# Reshaping a minibinder against MTBMA_c00490

The starting design is an 88-residue, four-helix minibinder that lies against MTBMA_c00490, an uncharacterized protein from Methanothermobacter marburgensis. Every structure and binding outcome here is computed, not measured.

Target sequence: MEVFDMKSFLGDEVIVRQSSGYSCGPAALATVLRNLGVHCSEAELAELAGTDESGTTMYGLILAATSKGVSARGVRMEISDLRRNHIAFVRYGDTAHYTVVLSVDDRNITLADPAMGRIRIRRDIFSKIFTGNVLVVEREED

Starting design: SENYDPRFIEQMFFFLAIAFTPGNGTDEEFKEEVQKILRFLNPKQRKEAKKQIKKLIAELEKEVKKNGNDKPDLEILEAFRKVLKLLQ

Modelled complex:
Amino acid sequence: MEVFDMKSFLGDEVIVRQSSGYSCGPAALATVLRNLGVHCSEAELAELAGTDESGTTMYGLILAATSKGVSARGVRMEISDLRRNHIAFVRYGDTAHYTVVLSVDDRNITLADPAMGRIRIRRDIFSKIFTGNVLVVEREED
Amino acid sequence: SENYDPRFIEQMFFFLAIAFTPGNGTDEEFKEEVQKILRFLNPKQRKEAKKQIKKLIAELEKEVKKNGNDKPDLEILEAFRKVLKLLQ
């Protein structure tokens, strides 16, 4: 085991970055699936989810996830319910976006964001864009 | 080419801006992160990013007034004004 992997030493997660302005959903799902031990690329998930220049529907992401052998469902949540690997749906202006939750504490939420990578945002700021809609992806038991 | 998307650039600046609202990070760190993004933009992409940020600022100004000058809205708006200044 070599110690040259500074990402593991520093605690950085692998974040799948979006390749276009409309691929945030597949990228977010790829990040979560990877954390669950499921190998899948953003491009494969985009195809399975029906991603196009209009973006990706939550239903499309659910279909893509279940085709890879994991359970997925859309749930409404408050910020206090958000946990690691939840995929939050956010909106600002005319833009919709999917982002992956890493942690939530009293003042901040930390994200594995498809556009910016690892970022930390104040909860009161995040509350202005969070729709309450969350994609929950879980590995099947046994 | 077709892999460039003004929405992607706007999304990057949006999340950068809201990550650096007061209490999180320094103005120096914010400037450094903005410059990293700018380094990868050609003049056409910079012009389009500027246009999208101006449009977003206008939308945020309306939302701030509608919400009674709520402090988080004002902080988001100010963060985007800082982005626009750095793009000029």

Helix 1 supplies much of the interface. Its Phe8 and Gln11 meet the target loop around Gln18 and Gly21, while its Phe14, Phe15 and Ile18 cover a largely hydrophobic surface that includes target Tyr92, Met116, Ile119, Ile121 and Ile125. Acidic side chains in and just before helix 4 pair with target Arg122 and Lys128.

## I37Y

Does I37Y affect how the binder holds the target? It seems to: predicted binding weakens. Ile37, in binder helix 2, rests against target Met116, which the tyrosine hardly reaches, and binder Arg7 loses target Tyr22 and Glu53. The bulky ring probably fits this spot less well than a compact aliphatic group.

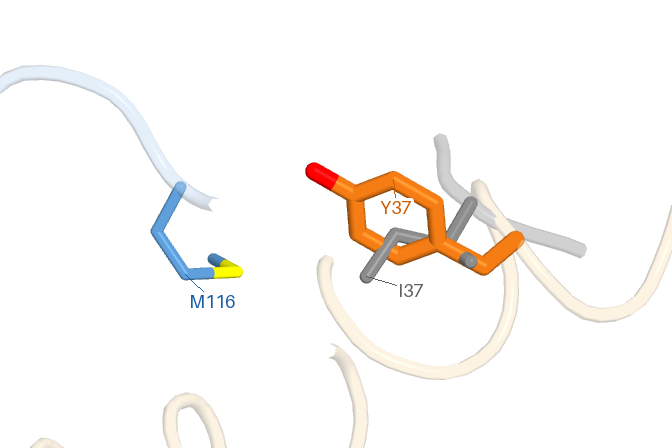
I37Y beside target Met116, with the old side chain gray, the new one orange and the target blue. In every panel, a dashed line is a polar contact in that particular model; the text follows the consensus of the predictions, so the two can differ.

## F8N+F14I+N24S

How does F8N+F14I+N24S compare with the starting design? Its predicted affinity falls short. In the binder, Asn8 gives up the phenylalanine's packing against target Gln18, Ser20 and Ala115, Ile14 keeps target Tyr92 but loses Ile129, and Ser24 drops the loop's hydrogen bonds to target Asn108 and Arg120. The binder also shifts, and no single replacement can be blamed.

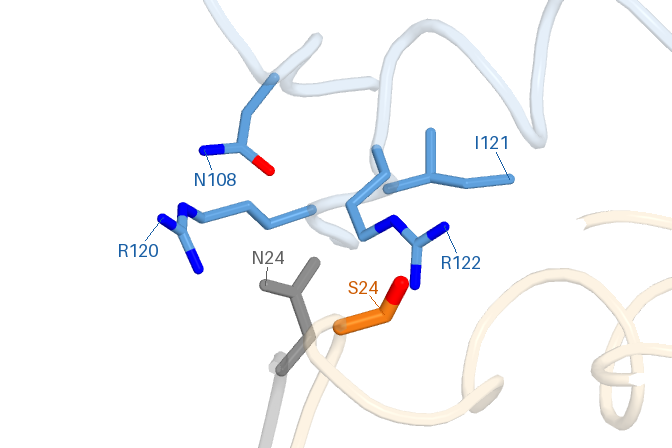
N24S with target Asn108, Arg120, Ile121 and Arg122.

## I18L

If the I18L mutant were built, would it beat the starting design? Most likely yes, by the prediction. Both side chains at this helix 1 position touch target Ile121 and Ile125, so the contacts do not explain the gain. Leucine's greater comfort in helices may contribute. I18L is carried forward.

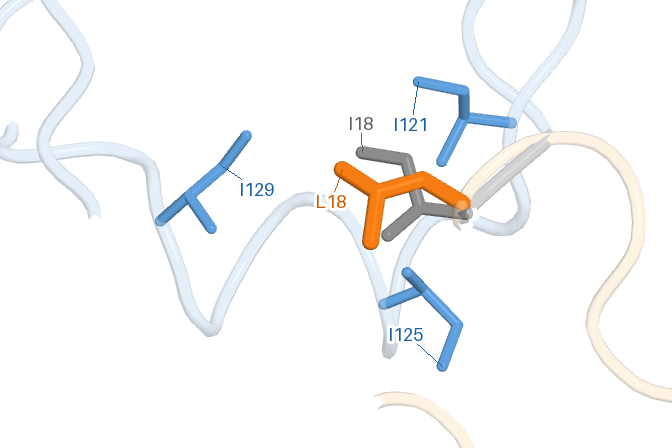
I18L with target Ile121, Ile125 and Ile129.

## F15N+P22Y+K55Y

How would F15N+P22Y+K55Y change the interaction? It is predicted to weaken it greatly, and the mutant cannot be placed reliably on the target. Beforehand, binder Phe15 nestles among target His97, Met116, Ile119 and their neighbours, binder Pro22 bonds through its backbone to target Arg122, and binder Lys55 has no lasting partner. Putting polar asparagine into that hydrophobic site is a plausible cause, though it is not tested alone.

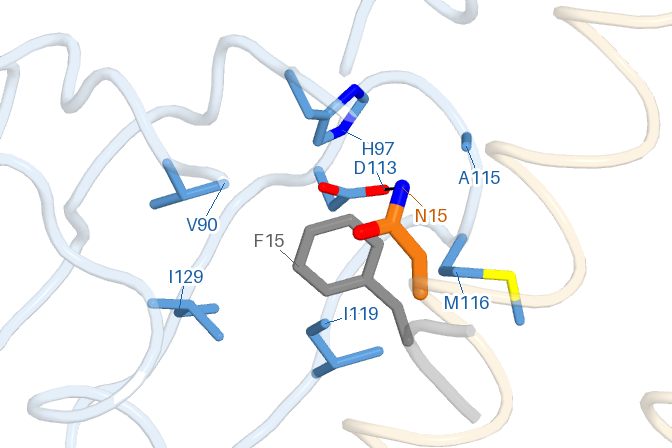
F15N with target residues including His97, Asp113, Met116 and Ile119.

## F14L+F15M+F40K

Does F14L+F15M+F40K make a difference? It seems to: computed binding improves. On helix 1, Leu14 keeps target Tyr92 and trades Ile129 for Thr95, while Met15 keeps target His97, Asp113, Met116 and Ile119 but releases Ile121 and Ile129. On helix 2, Lys40 brings a like charge near target Arg17, where phenylalanine had no regular contact.

Binder Asn3 also gains a backbone hydrogen bond with target Ser19. Slimmer hydrophobic side chains may let helix 1 settle better, but the effects cannot be separated. All three replacements are kept.

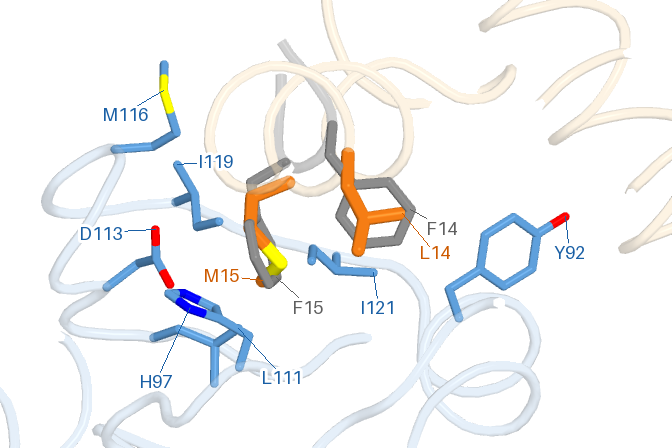
F15M and F14L with target residues including Tyr92, His97, Met116 and Ile119.

## A19Q+E59Q+E78K

How does A19Q+E59Q+E78K compare with the best design so far? It matches it closely in predicted affinity and is not kept. Binder Gln19 leans on target Ile119, which alanine only grazed, and binder Gln59 turns a like-charge encounter with target Asp94 into a hydrogen bond. However, binder Lys55 loses its salt bridge to that aspartate, perhaps offsetting the gains. Binder position 78 has no consistent partner either way.

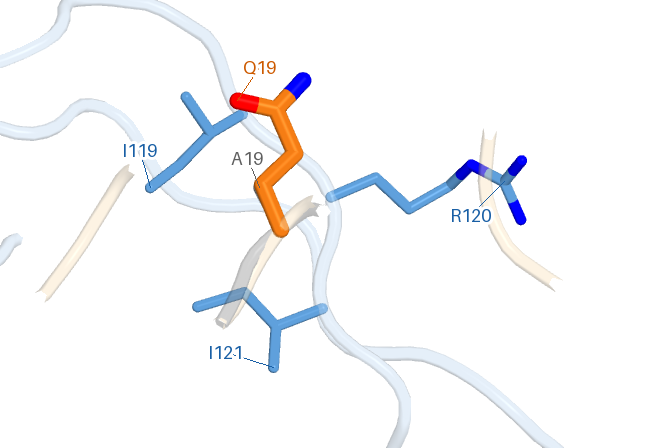
A19Q with target Ile119, Arg120 and Ile121.

## E10T

Would E10T, once built, outdo the best design so far? Probably not; they are predicted to be even. Glu10 on helix 1 both touches and hydrogen-bonds to target Thr95. Threonine keeps only the packing, which suggests that the bond adds little. Glu10 stays.

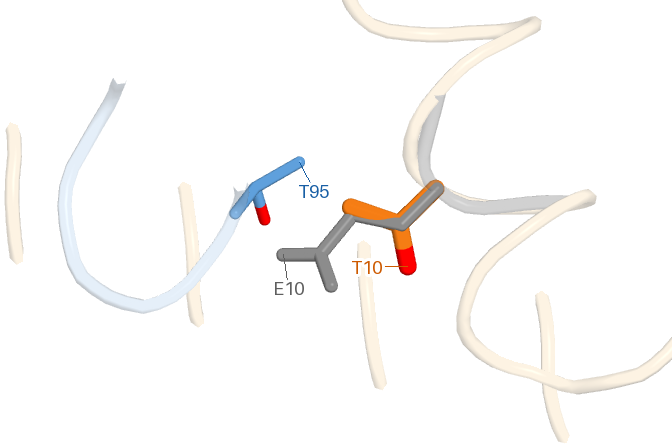
E10T beside target Thr95.

## L14V

What would L14V do to the interaction? The prediction shows little change. On helix 1, the shorter valine still reaches target Tyr92 but lets go of Thr95. Hydrophobic contact with the tyrosine may be enough here. The design retains Leu14.

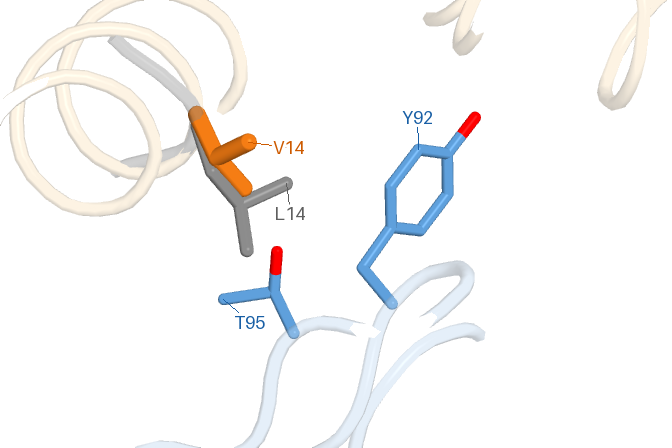
L14V with target Tyr92 and Thr95.

## M15L

Does M15L alter predicted binding? It doesn't appear to. Binder Leu15 holds target Asp113 and Met116 but loses His97 and Ile119, while binder Phe20 picks up target Val3 and Phe4. The site seems to accept another aliphatic side chain of similar size. Met15 remains.

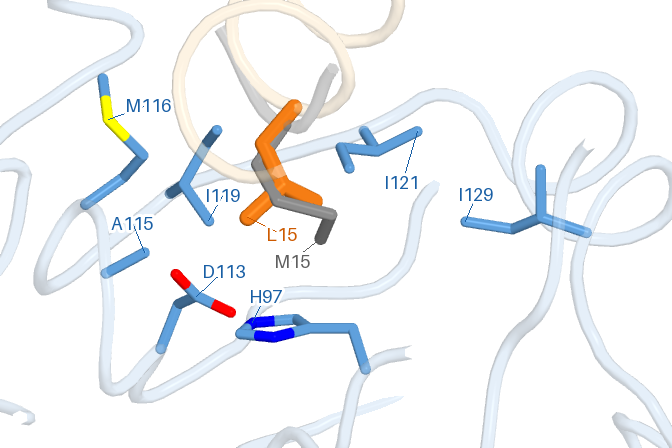
M15L with target residues including His97, Asp113, Met116 and Ile119.

## E10R

Where does E10R stand against the best design so far? Its computed affinity is about equal. Binder Arg10 merely brushes target Thr95, giving up the glutamate's hydrogen bond. Since even a charge reversal is tolerated, this position probably contributes little. The mutant is set aside.

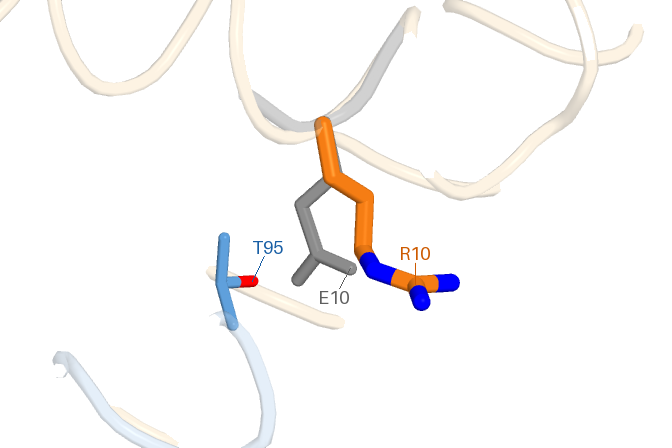
E10R beside target Thr95.

## E75W

Assuming E75W were made, would it bind better than the best design so far? Probably not; it is predicted to fall short. Glu75 on helix 4 forms a salt bridge with target Arg122, though it lies near target Asp124. Tryptophan instead lies against target Arg122 and Ile125, and binder Pro22 loses its backbone bond to that arginine. The added packing apparently cannot repay the lost polar pairing.

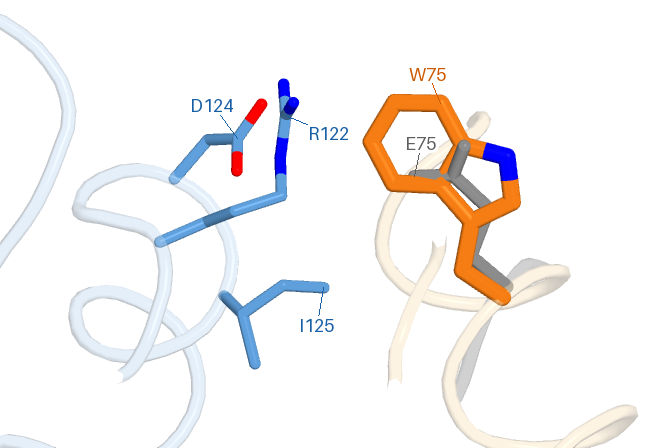
E75W with target Arg122, Asp124 and Ile125.

## A19E

How would A19E change the interaction? It likely wouldn't, as modelled. Glutamate on helix 1 reaches target Ile119 more fully than alanine does, while binder Leu16 slips off target Met116. Extra length here seems to bring no net benefit, and Ala19 stays.

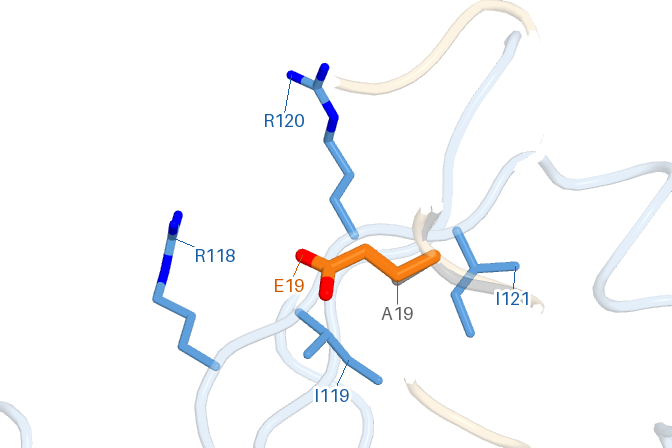
A19E with target Arg118, Ile119, Arg120 and Ile121.

## R7H+L14M+L16W

Is binding affected by R7H+L14M+L16W? It seems so: predicted binding weakens sharply. Yet on helix 1, His7 still meets target Gly21 and Tyr22, Met14 adds target His97 to Tyr92 and Thr95, and Trp16 still touches target Met116. Binder Met15 does lose that methionine, but the contacts do not account for so large a drop. Crowding by tryptophan is one untested possibility.

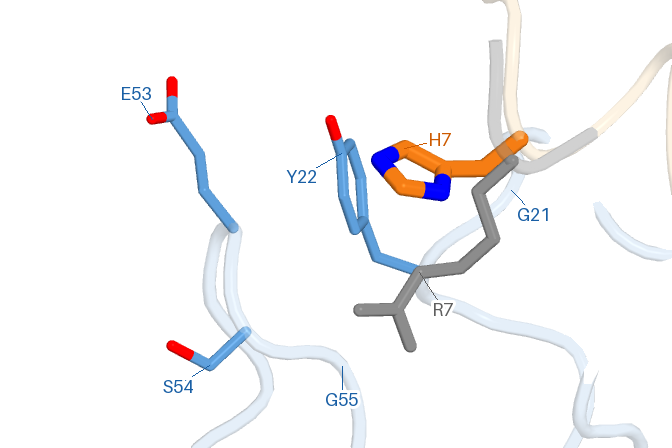
R7H with target Gly21, Tyr22, Glu53, Ser54 and Gly55.

## N3S

How does N3S measure up to the best design so far? The two are close in expected affinity. Asn3, in the binder's opening loop, shares a backbone hydrogen bond with target Ser19, whereas serine makes only glancing contact. That bond looks dispensable, though Asn3 is retained.

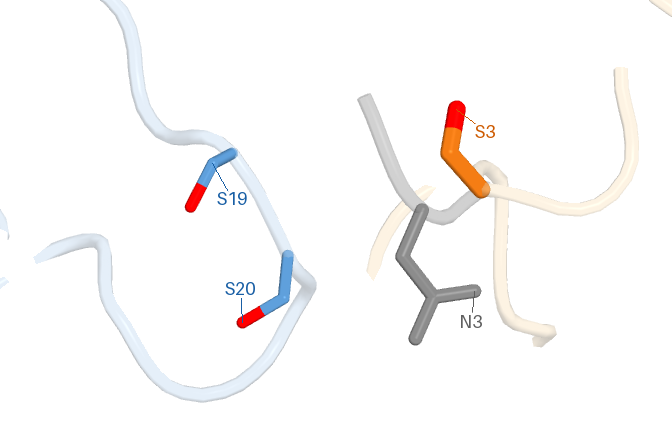
N3S with target Ser19 and Ser20.

## E10L+A19N+P22D

If built, would E10L+A19N+P22D surpass the best design so far? Probably not; the prediction puts them level. Binder Leu10 touches target Thr95 without the former hydrogen bond. Binder Asn19 gains packing with target Ile119 and a bond to the Arg120 backbone, and binder Asp22 exchanges proline's backbone bond to target Arg122 for a salt bridge with Arg120. Lost packing on target Tyr22 may cancel the gains. None is kept.

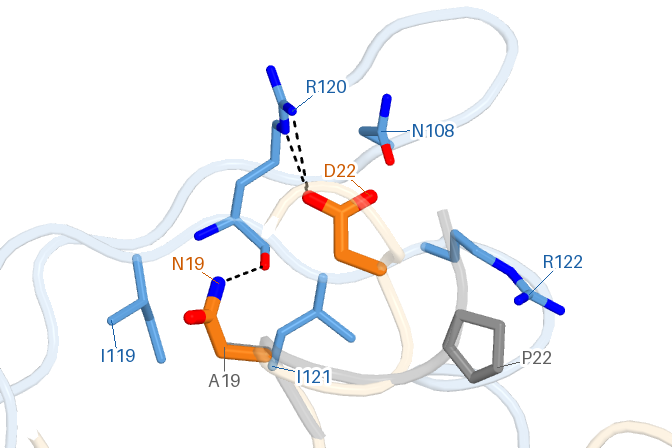
A19N and P22D with target residues including Ile119, Arg120 and Arg122.

## E2I+K50V+E75D

What would E2I+K50V+E75D do to the interaction? It is predicted to strengthen it slightly. Binder Ile2 settles against target Ser19, which glutamate scarcely met, while position 50 in helix 3 has no stable target contact before or after. Binder Asp75 preserves the salt bridge to target Arg122 and no longer sits close to Asp124. Better packing or less repulsion could be responsible. All three go forward.

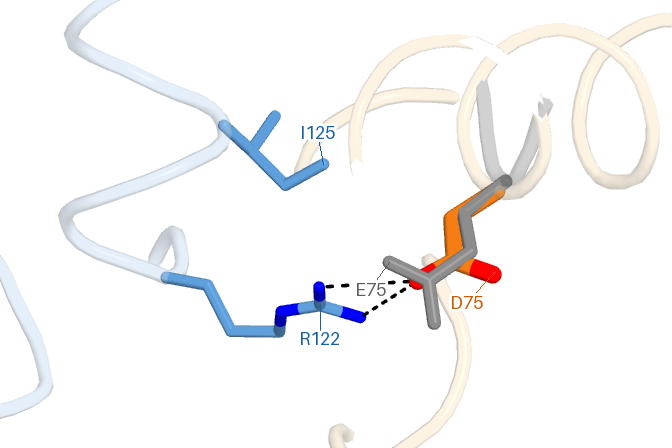
E75D with target Arg122 and Ile125.

## L60Q

Does L60Q influence binding? It seems to: modelled binding improves a little. Leu60 on helix 3 simply rests on target Tyr92, whereas Gln60 hydrogen-bonds to it through both side chain and backbone. Tyrosine offers polar groups as well as a ring, which may explain why an amide suits it. Binder Asn24 also regains its bond to target Asn108. L60Q is kept.

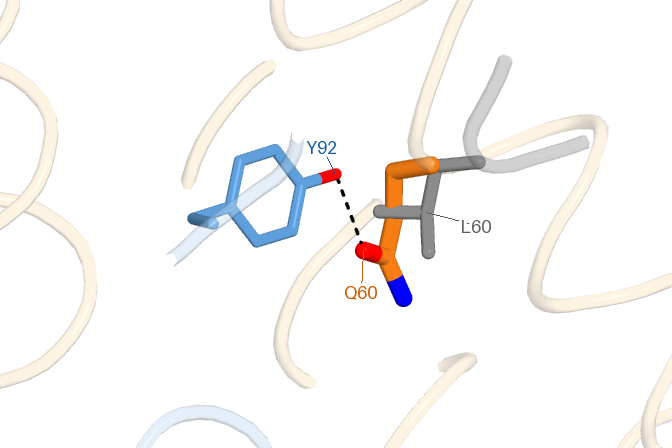
L60Q beside target Tyr92.

## M12H

How does M12H compare with the best design so far? Its predicted affinity is much the same. On helix 1, histidine maintains the contact with target Met116 and adds packing and a hydrogen bond at target Ala115. Binder Ile37 loses target Met116, however, so the changes may balance. Met12 stays.

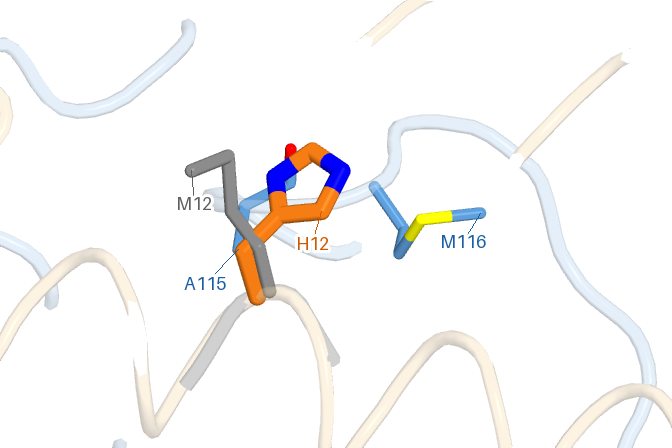
M12H with target Ala115 and Met116.

## E10N+M15V+L56F

Would E10N+M15V+L56F, if made, beat the best design so far? Probably not; they are computed to be even. Binder Asn10 loses both the hydrogen bond to target Thr95 and the like-charge encounter with Asp94. Binder Val15 trades target His97 for Met116, and Phe56 on helix 3 engages target Tyr92 as leucine does. These look like roughly equal exchanges, and none is adopted.

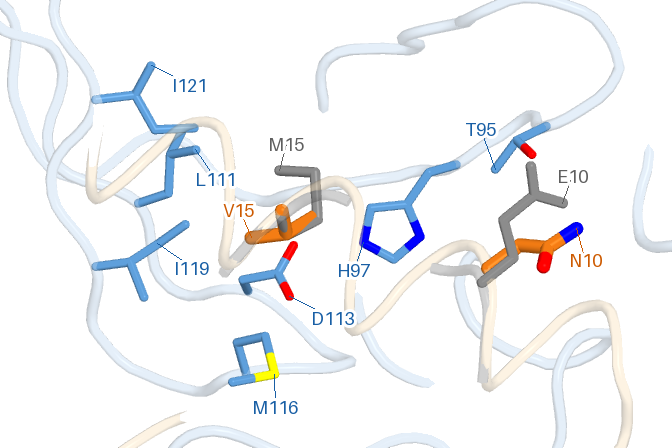
M15V and E10N with target residues including Thr95, His97, Met116 and Ile119.

## The resulting design

The best design overall carries E2I+F14L+F15M+I18L+F40K+K50V+L60Q+E75D. It is predicted to bind far better than the start, with a confidently modelled interface.

Final sequence: SINYDPRFIEQMFLMLALAFTPGNGTDEEFKEEVQKILRKLNPKQRKEAVKQIKKLIAEQEKEVKKNGNDKPDLDILEAFRKVLKLLQ

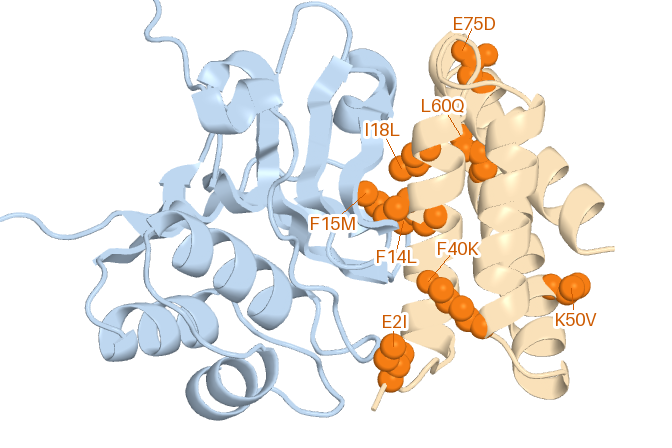
The whole final complex, with the target pale blue, the binder pale orange and side chains that differ from the start as orange spheres.

## What does this target want from a binder?

The predictions favor a hydrophobic face on helix 1: Phe8 against the target loop from Gln18 to Gly21, leucine or valine at 14 against target Tyr92, methionine or leucine at 15 near target Asp113, and leucine at 18 against target Ile121 and Ile125. Binder Gln11 and Asn24 add hydrogen bonds, though neither is tested alone.

Around that face, they favor an acidic side chain at binder position 75 for target Arg122, isoleucine at 37 for target Met116 and, slightly, glutamine at 60 for target Tyr92. Binder positions 10 and 19 accept varied chemistry, and 3 and 12 each tolerate the one alternative tried.

They disfavor large aromatic side chains at binder positions 37 and 75. Asparagine at 8 or 15 and tryptophan at 16 also deserve caution, although each appears only alongside other replacements.